Biochemist: The target is a DUF465 domain-containing protein from Acidobacteriota, with this sequence: MPESANGPDSGFRPLDKHAMDMSTADPVRDELLRTSQQFRDLVNQHAEHEKRLSELQHLSFPSDEEQNEETVLKRQKLAIKDEIYAMMHHAQAGH

The starting nanobody, numbered sequentially along its chain, is: QVQLVESGGGLVRTGGSLRLSCAASGSNSGIFQAKWYRQAPGLQREWIATIFSLGITRYASSVEGRFTGSRENEETVYLYLNNLEPEDTAVYYCEVLLRHSPDYYWGQGTQVTVSS

Structural biologist: Every structure and binding outcome here is a computer prediction, not a measurement.

Biochemist: The first candidate has I56R, in the nanobody's CDR2. How does it do?

Structural biologist: It ranks worse than the starting design, which remains the current lead. Isoleucine rests against target A86, M87 and H90, while arginine lies against target Q38, E83 and M87. The nanobody shifts, its L54 gains target D41, and its F52 and S53 lose contacts. A long, charged side chain seems a poor substitute for a compact hydrophobic one here.

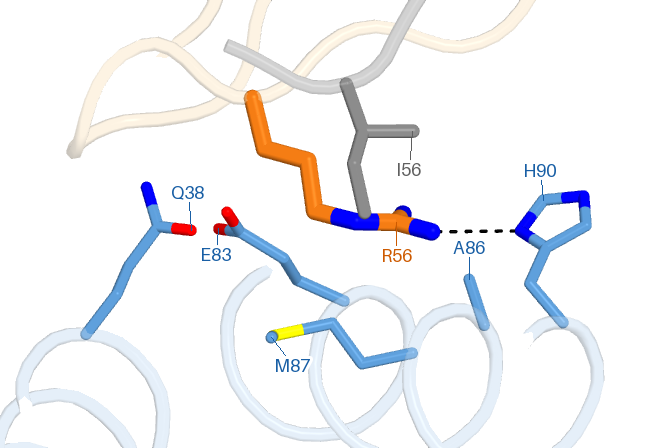
I56R, with the old side chain in gray, the new one in orange and target Q38, E83, A86, M87 and H90 in blue. Throughout, dashed lines are the polar contacts of just the one model drawn; the text counts only contacts that most of the models share.

Biochemist: What about Y104F, in CDR3?

Structural biologist: Predicted binding is essentially unchanged, so the current lead stays. Tyrosine only grazes target R75, whereas phenylalanine leans on it. In the shifted pose, binder E95 gains a salt bridge to that arginine, but binder R99 loses its backbone hydrogen bond to target Q76, among other exchanges. Gains and losses may cancel.

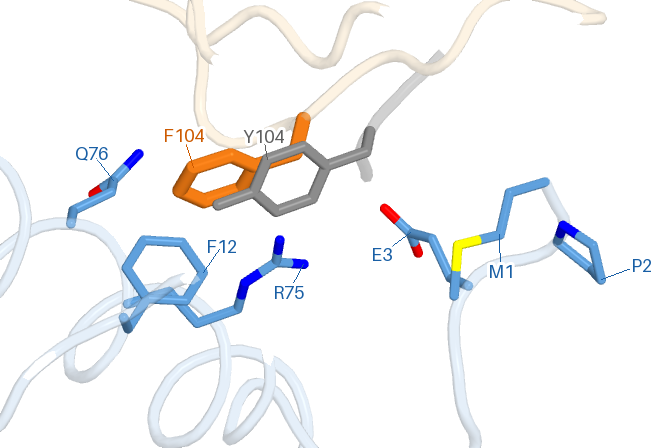
Y104F with target M1, P2, E3, F12, R75 and Q76.

Biochemist: And L97Q, also in CDR3?

Structural biologist: That replacement is predicted to impair binding. Leucine lightly brushes target R75 and A79. Glutamine settles against R75 alone, and the pose moves. Leucine's nonpolar bulk may matter more than its light contacts suggest.

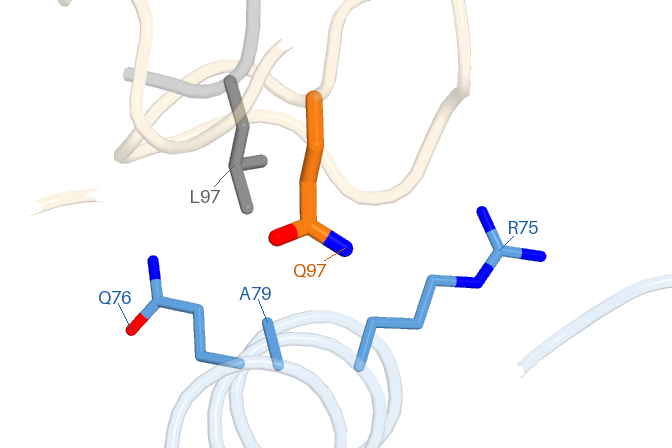
L97Q with target R75, Q76 and A79.

Biochemist: What does L97A do at the same position?

Structural biologist: It also ranks worse. The nanobody can no longer be placed reliably, so I can't say what replaces leucine's contacts with target R75 and A79. Since both a polar and a smaller side chain fall short, I infer that size and hydrophobicity both count. L97 stays.

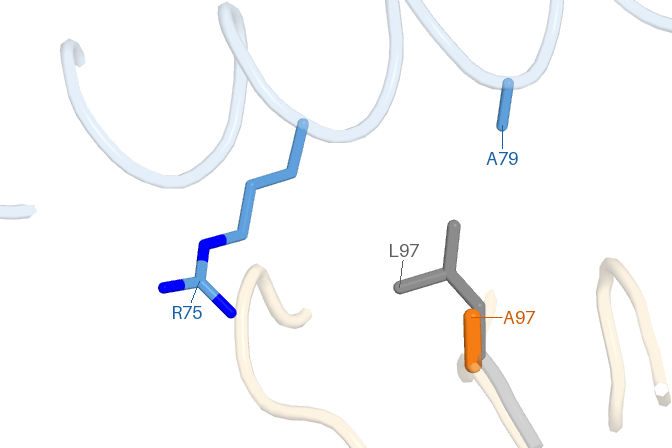
L97A laid onto the earlier design's pose, with target R75 and A79.

Biochemist: How does D103W fare, further along CDR3?

Structural biologist: Predicted binding is reduced. Aspartate sits at the fringe of target R75; tryptophan merely skims R75 and target M1, in an altered pose. The replacement removes a negative charge near an arginine and gives the large ring little to rest on, which may explain the loss.

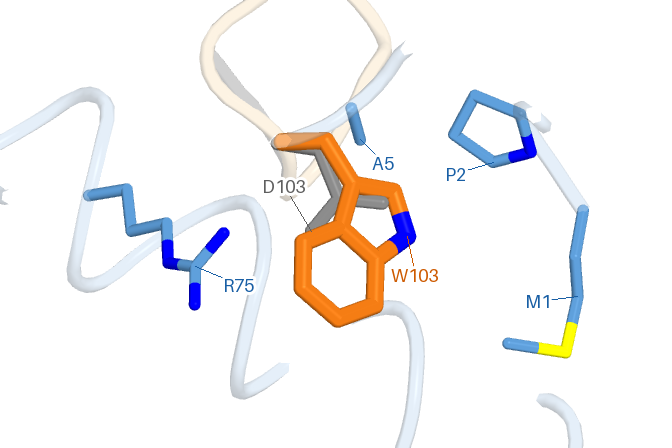
D103W, with the old binder laid onto the new pose, and target M1, P2, A5 and R75.

Biochemist: What happens with L54D, in CDR2?

Structural biologist: It ranks far worse. Leucine nestles against target Q38, L42 and E83, and its backbone hydrogen-bonds to E83. With aspartate, no dependable binding arrangement emerges. The likely trouble is losing hydrophobic contact with L42 while bringing a negative charge close to a glutamate.

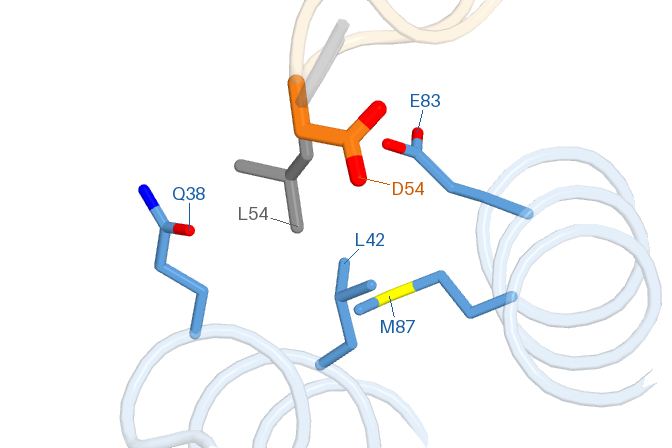
L54D laid onto the earlier design's pose, with target Q38, L42, E83 and M87.

Biochemist: And F32L, in CDR1?

Structural biologist: This candidate ranks worse. Phenylalanine covers target A79 and I80, a nonpolar patch on a helix, and with leucine the nanobody's position becomes uncertain. Hydrophobicity alone appears insufficient; the ring's broad, flat surface probably matters.

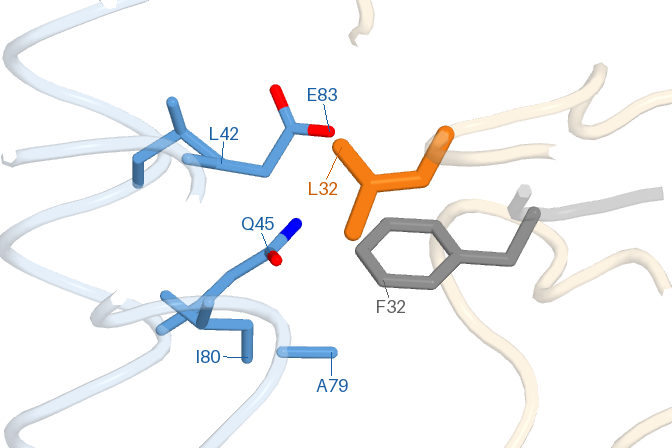
F32L with target L42, Q45, A79, I80 and E83.

Biochemist: Back at position 56, what does I56Q give?

Structural biologist: Reduced predicted binding. Isoleucine's contacts with target A86, M87 and H90 give way to glutamine's with target Q38 and E83. The pose changes, and binder F52 loses target A86. Glutamine is neutral, so charge alone is unlikely to explain the arginine result. Both are flexible, polar side chains where a branched hydrophobic one seems preferred.

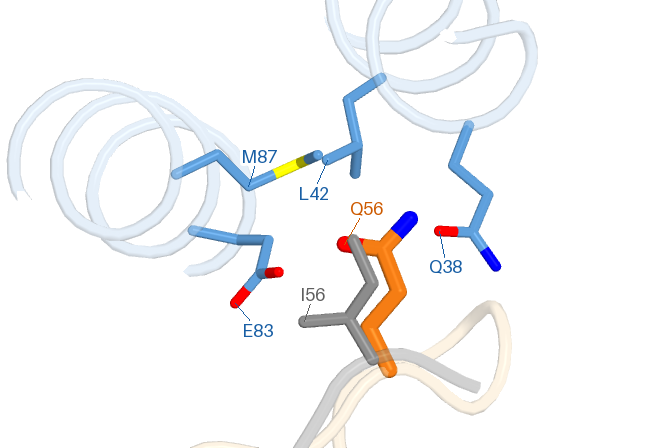
I56Q, with the old binder laid onto the new pose, and target Q38, L42, E83 and M87.

Biochemist: What about Y104D?

Structural biologist: It ranks about level with the current lead, which is still the starting design. Tyrosine's glancing contact with target R75 becomes a salt bridge from aspartate, and the pose shifts. The charges suit each other, but exposed salt bridges often yield little because both partners must shed water.

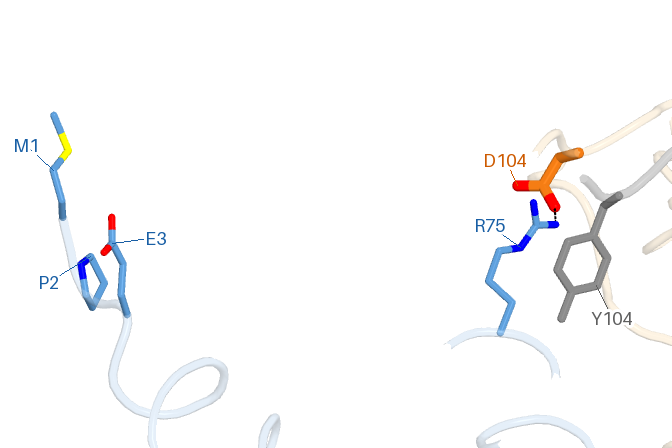
Y104D with target M1, P2, E3 and R75.

Biochemist: How does R99H do, in CDR3?

Structural biologist: It ranks better and becomes the current lead. Arginine and histidine both hydrogen-bond to target Q76 through the backbone, so that contact doesn't explain the gain. The pose does shift: in this design binder F32 meets target Q45, Q76 and I80, binder L54 meets target D41 and L42, and binder I56 meets target Q38 and L42. The shorter, mostly neutral histidine may favor this seating.

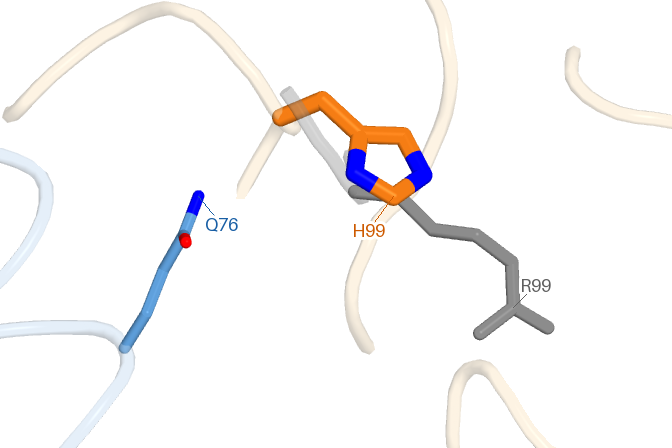
R99H with target Q76.

Biochemist: With H99 in place, what does Q33W do in CDR1?

Structural biologist: It is predicted to impair binding. Glutamine now hardly reaches target A79, while tryptophan presses against it and the nanobody moves. The rigid ring may be too bulky to fit without disturbing the rest of the interface.

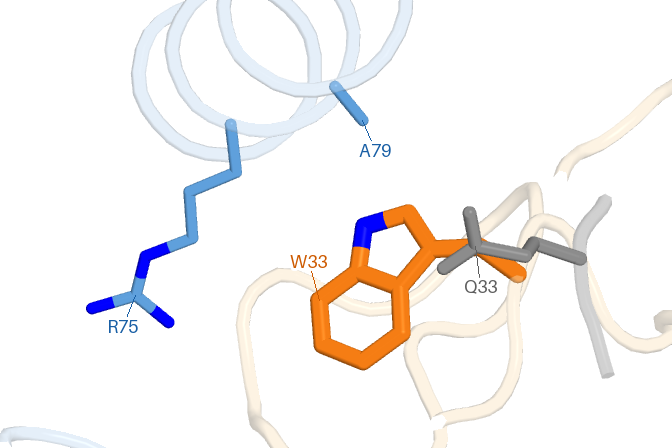
Q33W with target R75 and A79.

Biochemist: And L54I?

Structural biologist: Predicted binding is improved, and this candidate takes over as the current lead. Leucine lies against target D41 and L42; isoleucine keeps both and adds target Q45. It is just as hydrophobic but branches closer to the backbone, which seems to fit this stretch of helix better.

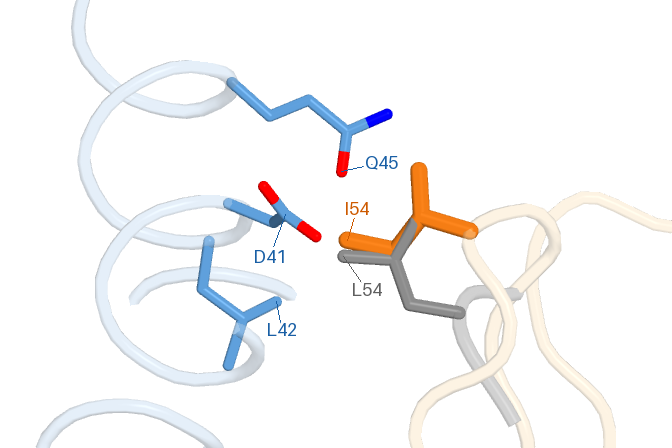
L54I with target D41, L42 and Q45.

Biochemist: What does F32L do now, alongside H99 and I54?

Structural biologist: It ranks far worse. Phenylalanine here spans target Q45, Q76 and I80, and with leucine there is again no trustworthy placement. A loss in both backgrounds suggests that the ring anchors the interface.

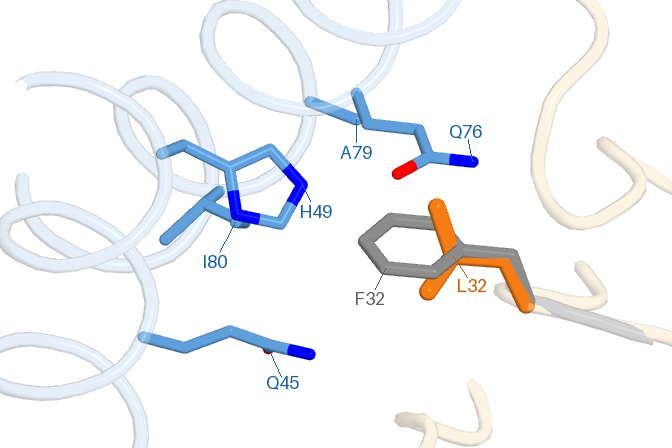
F32L laid onto the earlier design's pose, with target Q45, H49, Q76, A79 and I80.

Biochemist: How about D103Y?

Structural biologist: Predicted binding is sharply reduced. Aspartate is just within reach of target R75, but tyrosine finds no consistent partner. The nanobody shifts: its F32 trades target Q45 and Q76 for E83, its F52 trades target L42 for D82, and its Q33 gains a hydrogen bond to the backbone of target A79. As with tryptophan, I suspect the aspartate's charge or small size helps hold the loop in position.

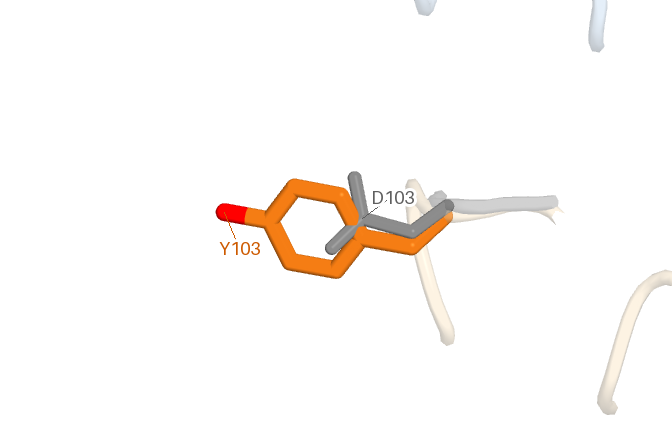
D103Y, with the old binder laid onto the new pose and no target residue near enough to draw.

Biochemist: What does I56V give?

Structural biologist: This replacement is predicted to improve binding, and it joins H99 and I54 in the current lead. Valine keeps isoleucine's contacts with target Q38 and L42, and neighboring binder T57 gains a backbone hydrogen bond to Q38. Trimming the side chain while keeping it branched and nonpolar may let the backbone draw closer.

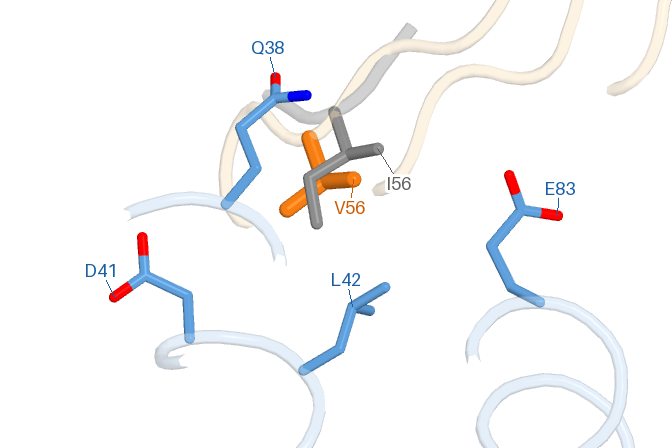
I56V with target Q38, D41, L42 and E83.

Biochemist: And Q33M?

Structural biologist: Predicted binding is unchanged, or nearly so, and Q33 stays. Methionine rests on target A79, which glutamine only brushes. Its flexibility may let it fit where tryptophan seems not to, but the closer contact brings no evident benefit.

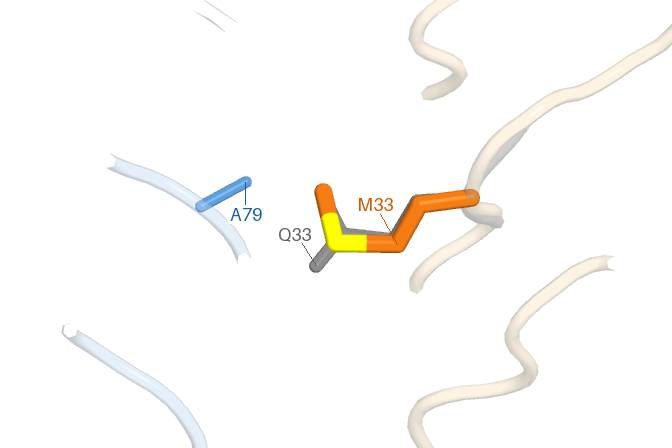
Q33M with target A79.

Biochemist: Which design comes out best overall?

Structural biologist: The one carrying R99H, L54I and I56V. It ranks far better than the start, and its interface is predicted with confidence. Its sequence is: QVQLVESGGGLVRTGGSLRLSCAASGSNSGIFQAKWYRQAPGLQREWIATIFSIGVTRYASSVEGRFTGSRENEETVYLYLNNLEPEDTAVYYCEVLLHHSPDYYWGQGTQVTVSS

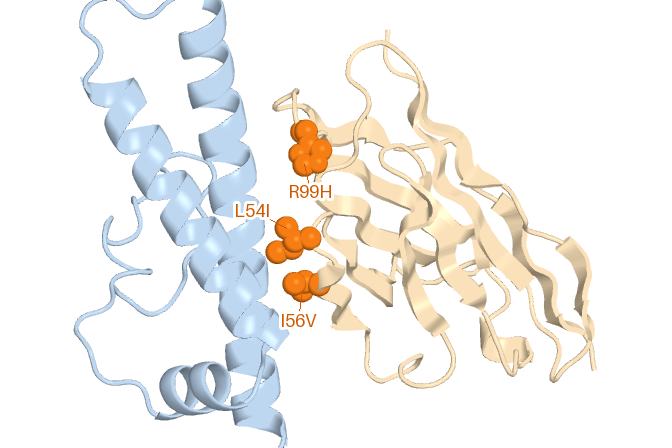
The whole final complex, with the target in pale blue, the binder in pale orange and the side chains that differ from the start as orange spheres.

Biochemist: So what does this target want from a binder?

Structural biologist: The predictions favor covering its helical surface around L42 and I80 with well-fitted nonpolar side chains. The binder's aromatic F32 lies on target Q45, Q76 and I80, and its F52 on target L42, I80 and E83. Beside them, compact branched residues do best: binder I54 against target D41 and Q45, and binder V56 against target Q38 and L42.

Polar contacts flank that center. Binder T57 hydrogen-bonds through its backbone to target Q38, binder L98 and H99 do likewise to target Q76, and binder R58 forms a salt bridge with target E83. In CDR3, the predictions favor histidine over arginine at 99, leucine at 97 against target R75 and Q76, and aspartate at 103. Binder P102 rests on target T71 and V72, though it is never varied, and position 104 accepts an aromatic or an acid beside target R75.

They disfavor shrinking the binder's F32 or L97, putting glutamine at 97, aspartate at 54 or long polar side chains at 56, and adding tryptophan at 33 or large aromatics at 103. An extra contact is not enough on its own; the predicted gains come from modest replacements that appear to seat the whole nanobody better.